Scientist: The target is a carrier domain-containing protein from Haloarculaceae: MQSTAADQIESIISNRLHVEESGFDDETVITGEKLDAESLDIVEIAEAIDGELGVYLTVDDIEEMQTVGDLKSFVASELEGN

The starting minibinder is: NNIESMSAEEVFDAIEEILEKYARRHPRYFAAFRRIVKEGRESGDVRKTLERIRRLIEIFGRDHPDTFEEILEEIDAAIAAQ

Predicted complex (target, then binder):
């Protein structure tokens, strides 16, 4: 059912930051040297996740997340919430 | 005495009009605003659209405090004039 959410998140990151999916993994820091995301990039990723997966990321959520894996775990948890 | 009772559509129209003034200065942010409003008008989900706009305004204000302050002042003035 939600088995593709992690794949969708990787695709969103790849498309918005112009980095191939082979260029990062769950431990990659989103604002680190490999992905080099800035504030607008992070917001655009959050907007895509909201639009494609229906998970709203608050500004506080965004500030607490550091890695690709953090983002995947949060989204997976929200999709199974309630 | 219903001057303070603006509809969501009236707020959207005021926001778009104000953002058009600043679109050249921050084209990526304003492209995102326009996309969110367009999707909201097509879906009819006004509350969700306002939540998306509010998140983007909060991040925009952190990155561009001088421009953000000007935009907020114009929005507040436009709402008060209604």

How does it sit?

Colleague: Every structure and every shift in binding here is computed, not measured. The binder's third helix supplies most contacts. Its Leu56 and Ile59 cover the target's Val43, while Lys48, Arg52, Arg55 and Arg62 pair with the target's acidic Glu47, Asp50 and Glu63. From the second helix, Arg28 and Tyr29 rest against the target's Leu40.

Scientist: What happens when the binder's Tyr29 goes to Glu and Glu51 to Leu?

Colleague: Predicted binding is weaker. Tyr29 loses the ring that lies against the target's Leu40, while Glu51 only grazes the target's Tyr56. The mutant has no reliable pose, and neither swap can be singled out.

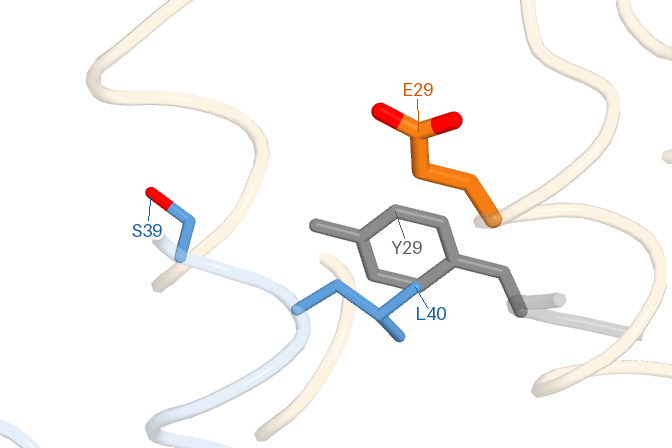
Tyr29 to Glu near the target's Ser39 and Leu40, with the old side chain gray, the new orange and target residues blue. Only one of the repeated predictions is pictured each time, with dashes for its possible hydrogen bonds; some don't hold up in repeat predictions, and the text doesn't count them.

Scientist: And Arg55 to Asn, Arg62 to Tyr and Asp63 to Asn?

Colleague: That is predicted to impair binding. The arginines form salt bridges with the target's Asp50 and Glu63, and Asp63 hydrogen-bonds to its Ser39. The replacements are all neutral, so lost charge pairing may contribute.

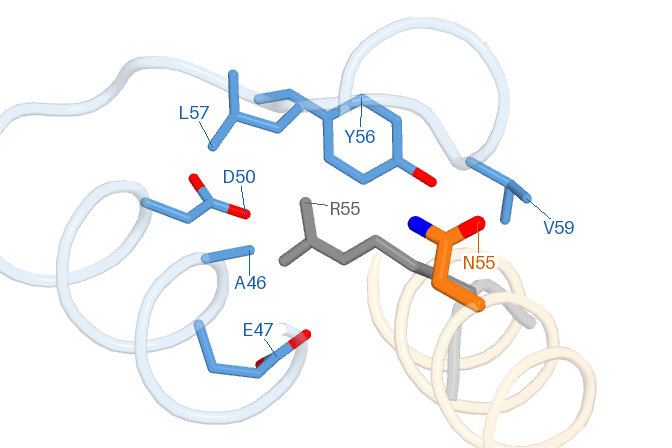
Arg55 to Asn, overlaid on the earlier pose, near the target's Asp50, Tyr56 and Leu57.

Scientist: Glu51 to Gln with Arg52 to Met?

Colleague: The pair is expected to hurt. Arg52 lies along the target's Glu47 and pairs with its charge. Methionine offers a long chain but no charge, a plausible cost, though position 51 changes too.

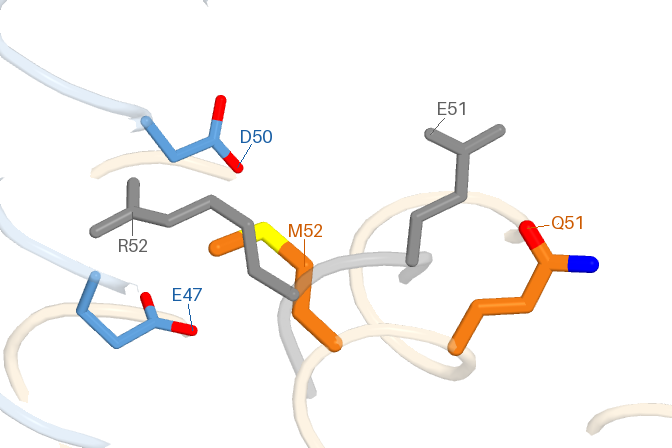
Arg52 to Met and Glu51 to Gln, overlaid on the earlier pose, near the target's Glu47 and Asp50.

Scientist: What about Ala14 to Val and Lys48 to His?

Colleague: This mutant is predicted to bind better and becomes the current lead. His48 hydrogen-bonds to the target's Asp50, replacing lysine's salt bridge. Arg55 shifts from Asp50 to the target's Glu47, which Ile36 now touches and the binder's like-charged Glu39 approaches. Glu51 gains a backbone hydrogen bond with the target's Tyr56. Val14 makes no lasting target contact, but could still share the credit.

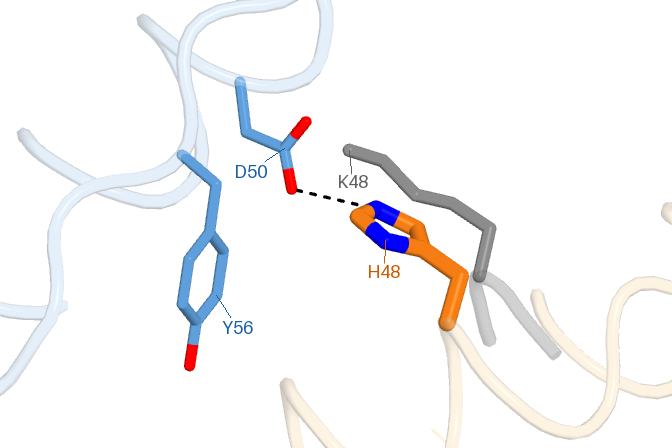
Lys48 to His beside the target's Asp50 and Tyr56.

Scientist: On that background, Arg28 to Glu and Arg55 to Leu?

Colleague: Predicted binding is much weaker. Glu28 puts a negative charge where arginine pairs with the target's Asp41. Leucine cannot reproduce Arg55's salt bridge to Glu47 or its hydrogen bond to the target's Leu57 backbone. Either loss could matter.

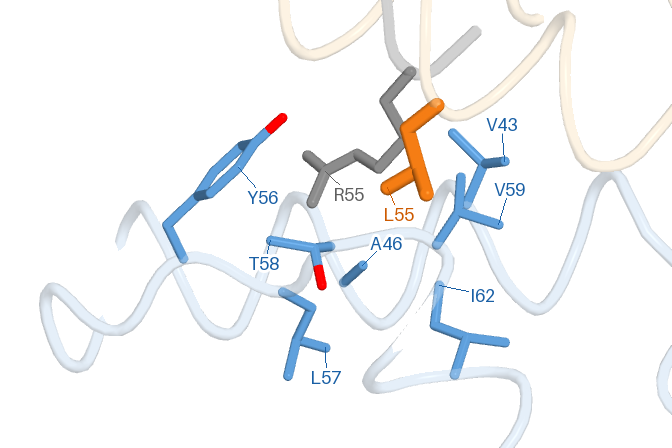
Arg55 to Leu near the target's Ala46, Tyr56 and Leu57.

Scientist: Tyr29 to Trp, plus Arg55 to Met?

Colleague: These are predicted to be damaging. Tryptophan puts a bigger ring beside the target's Leu40, and methionine lacks Arg55's polar tip. With no dependable pose, crowding and lost bonds are only guesses.

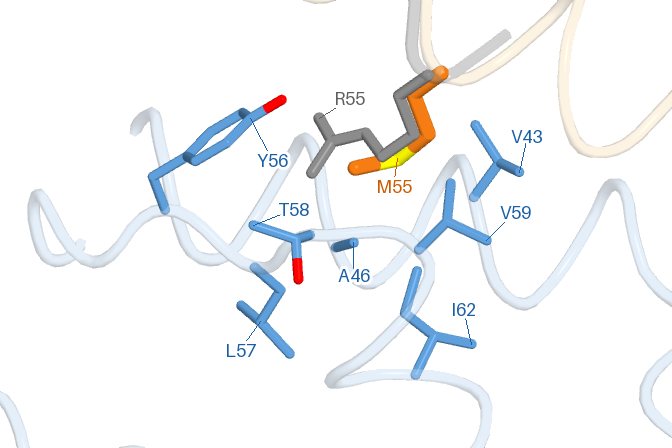
Arg55 to Met near the target's Ala46, Tyr56 and Val59.

Scientist: How do Arg52 to Ala and Glu58 to His fare?

Colleague: The mutant is predicted to bind worse. Alanine is too short and uncharged to hold the target's Glu47 as Arg52 does. The other swap alters a residue touching the target's Val59, so the cause is unresolved.

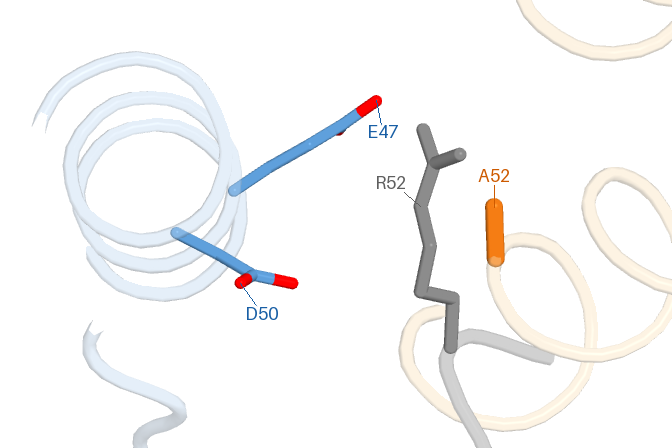
Arg52 to Ala near the target's Glu47 and Asp50.

Scientist: And Leu56 to Ala alone?

Colleague: Predicted binding is much stronger, making this the current lead. In the preceding lead, Leu56 merely brushes the target's Leu40, whereas Ala56 sits against its Val43. Phe60 gains contact with the target's Ser39 and Val43, and His48 with its Tyr56. The smaller side chain probably lets the helix settle more snugly, even though Arg28 loses its bridge to Asp41 and Ile59 leaves the target's Val59.

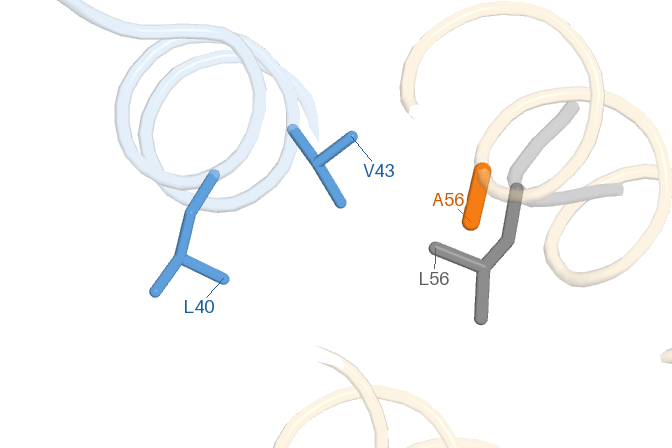
Leu56 to Ala beside the target's Leu40 and Val43.

Scientist: Arg35 to Gln, Arg55 to Gln and Phe60 to Tyr?

Colleague: Together they are expected to hurt badly. Glutamines cannot keep the arginines' salt bridges to the target's Glu44 and Glu47. Tyrosine also adds a hydroxyl where Phe60 covers the target's Ser39, Leu40 and Val43, perhaps leaving it without a partner.

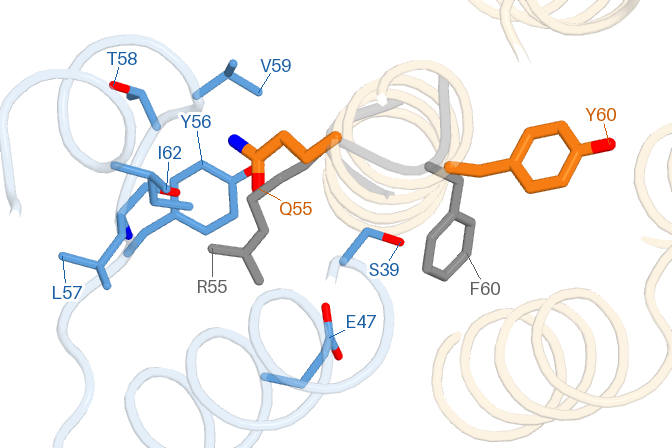
Arg55 to Gln and Phe60 to Tyr, overlaid on the earlier pose, near the target's Ser39, Glu47 and Leu57.

Scientist: Suppose Ile36 goes to His, Ile59 to Arg and Phe60 to Tyr.

Colleague: That is predicted to impair binding severely. Ile36 touches the target's Glu47, and Ile59 nestles against its Ser39, Ile42 and Val43 next to Phe60. Each swap adds polarity, which likely suits the greasy patch around Val43 poorly.

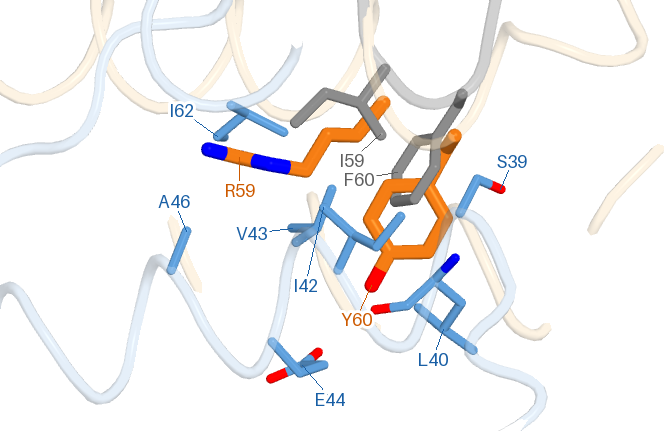
Ile59 to Arg and Phe60 to Tyr, overlaid on the earlier pose, near the target's Ser39, Ile42 and Val43.

Scientist: Arg35 to Glu with Arg52 to Leu?

Colleague: This mutant is predicted to bind far worse. It gives up the salt bridges to the target's Glu44 and Glu47, and Glu35 would probably repel Glu44.

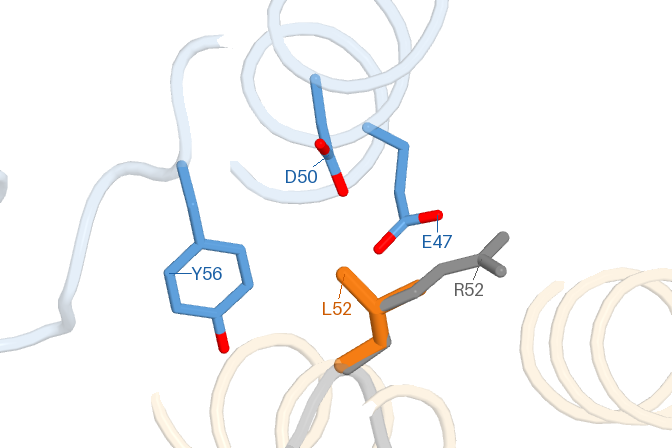
Arg52 to Leu, overlaid on the earlier pose, near the target's Glu47 and Asp50.

Scientist: What of Arg52 to Lys and Phe60 to Asn?

Colleague: Predicted binding is far weaker. Lysine keeps a positive charge for the target's Glu47, but asparagine removes the ring covering its Leu40 and Val43. That lost packing seems the likelier cause, though lysine is never tested alone.

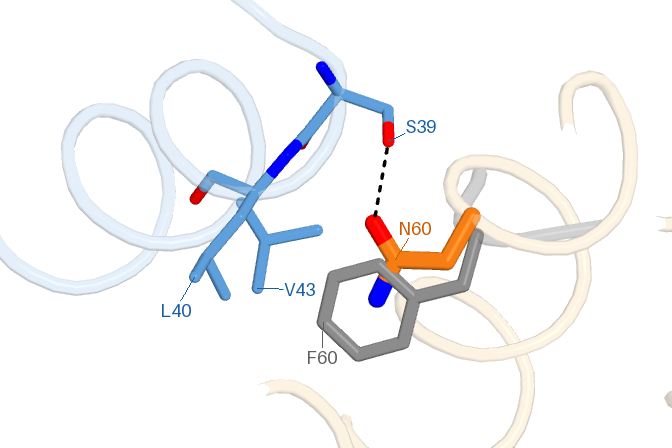
Phe60 to Asn near the target's Ser39, Leu40 and Val43.

Scientist: Glu51 to Asp, Arg52 to Phe and Asp63 to Glu?

Colleague: The combination is predicted to be very damaging. Phenylalanine cannot form Arg52's bridge to the target's Glu47. The acidic swaps keep their charge but change length, possibly disturbing the hydrogen bonds with the target's Tyr56 and Ser39.

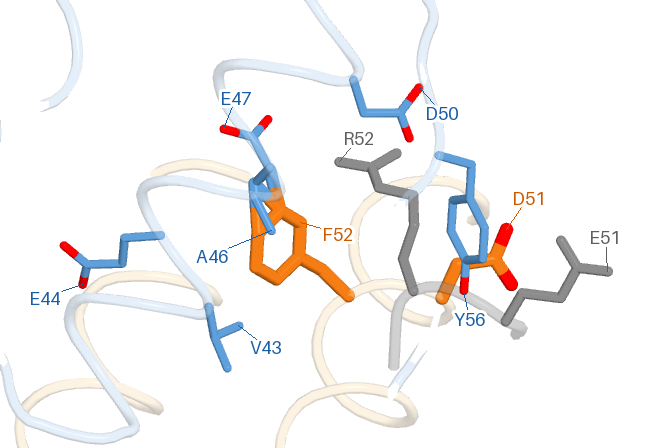
Arg52 to Phe and Glu51 to Asp, near the target's Glu47, Asp50 and Tyr56.

Scientist: And Met6 to Ala with Val11 to Ile?

Colleague: They are predicted to be advantageous, and both enter the current lead. These first-helix positions have no persistent contact with the target before or after, so the interface does not explain the gain.

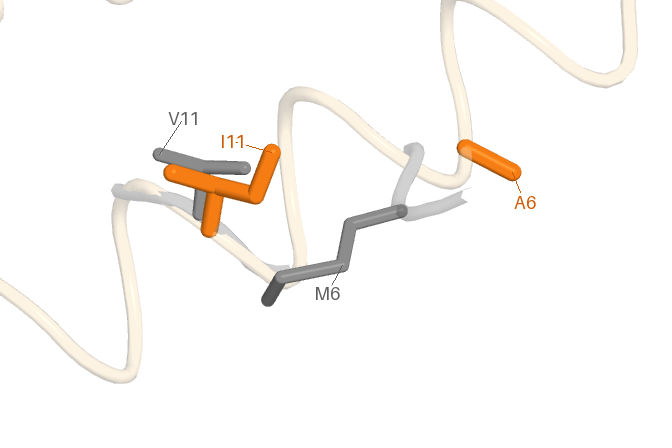
Met6 to Ala and Val11 to Ile, with the old binder overlaid on the new pose and no target residue nearby.

Scientist: Arg24 to Pro, Glu51 to Leu and Glu58 to Leu?

Colleague: This set is predicted to improve binding and is carried forward. Leu51 keeps the backbone hydrogen bond with the target's Tyr56 and now also leans against that residue. Leu58 meets the target's Val59, as glutamate does, and Pro24 stays off the interface. Trading acids for leucines plausibly suits hydrophobic partners on a negative surface, but no swap is isolated.

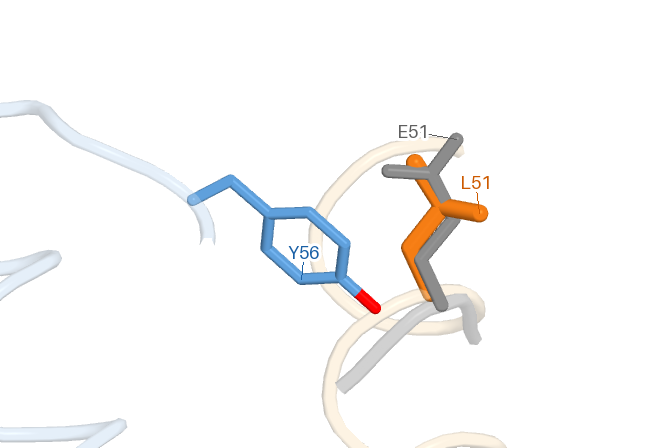
Glu51 to Leu beside the target's Tyr56.

Scientist: What does Arg55 to Leu do by itself?

Colleague: It is expected to hurt greatly. Leucine does fit against the target's Tyr56, Thr58, Val59 and Ile62, and Arg35 picks up a bridge to Glu47. But position 55 loses its own Glu47 bridge, its hydrogen bond to the Leu57 backbone and its Ala46 contact, while His48 comes off Tyr56. Hydrophobic contact apparently cannot replace arginine's reach and polar tip.

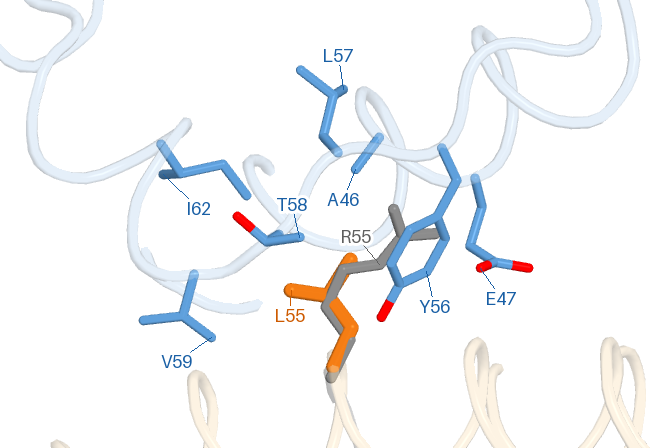
Arg55 to Leu among the target's Glu47, Tyr56, Leu57, Val59 and Ile62.

Scientist: The binder's Glu39 to Gln?

Colleague: Predicted binding is essentially unchanged, so the current lead stands. Glutamine removes a negative charge near the target's Glu47 and only skims that residue, suggesting the repulsion costs little.

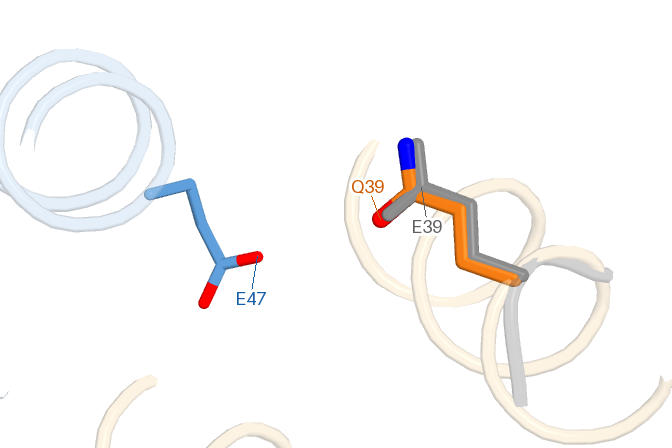
Glu39 to Gln near the target's Glu47.

Scientist: Lys21 to Glu, Tyr29 to Glu and Ala32 to Val?

Colleague: They are predicted to be tolerated, with no real gain, and are not kept. Position 21 stays off the interface, Glu29 loses contact with the target's Leu40, and Val32 brushes its Leu40, Val43 and Glu44. Tyr29 looks dispensable here, unless valine compensates.

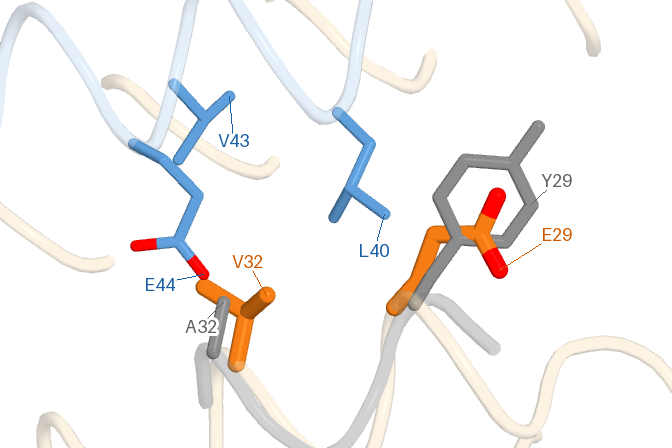
Ala32 to Val and Tyr29 to Glu, near the target's Leu40, Val43 and Glu44.

Scientist: Glu9 to Asn and Glu10 to Ala?

Colleague: Predicted binding stays about level, and the current lead remains. Neither position engages the target before or after, which may be why removing these charges matters little.

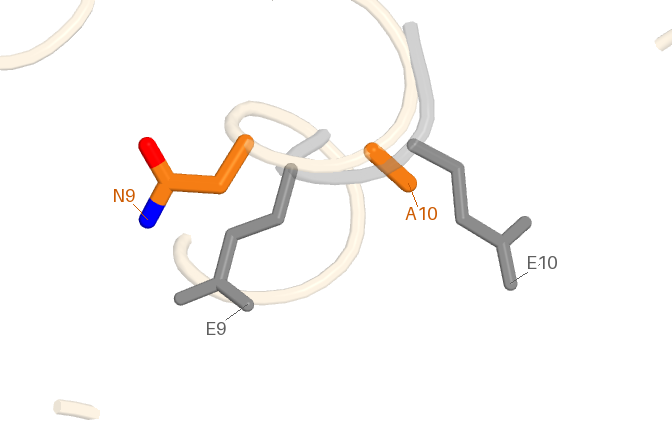
Glu9 to Asn and Glu10 to Ala, with no target residue nearby.

Scientist: Which design comes out best overall?

Colleague: The one combining Ala6, Ile11, Val14, Pro24, His48, Leu51, Ala56 and Leu58. It is predicted to bind far better than the start, with a confidently modelled interface.

Its sequence is: NNIESASAEEIFDVIEEILEKYAPRHPRYFAAFRRIVKEGRESGDVRHTLLRIRRAILIFGRDHPDTFEEILEEIDAAIAAQ

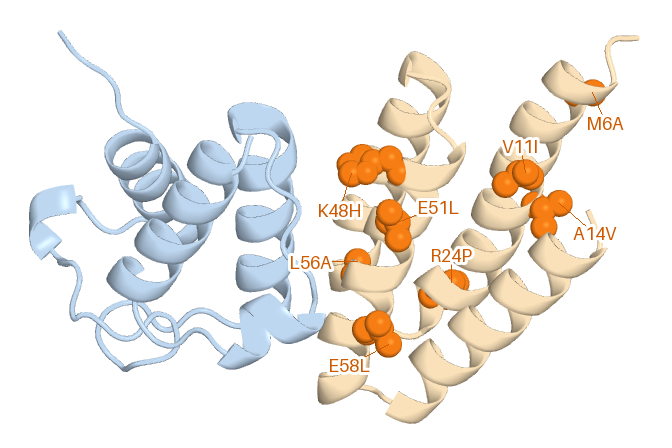
The final complex, with the target pale blue, the binder pale orange and side chains differing from the start as orange spheres.

Scientist: So what does this target want from a binder?

Colleague: The predictions favor hydrophobic packing bordered by positive charge. The clearest preferences, from single swaps, are arginine at binder position 55, reaching the target's Glu47 and Leu57 backbone, and a small alanine at 56 against its Val43.

Evidence from combined swaps favors Ile59 and Phe60 over the target's Ser39 and Val43, and Arg35 and Arg52 opposite its Glu44 and Glu47. It also favors His48 by the target's Asp50, and leucines at 51 and 58 against its Tyr56 and Val59. The binder's Arg28, now paired with the target's Glu38, and Asp63, hydrogen-bonded to its Ser39, complete the rim.

The predictions argue against bulk at 56, polar replacements at 59 or 60, and neutralizing or reversing the arginines that face the target's acids.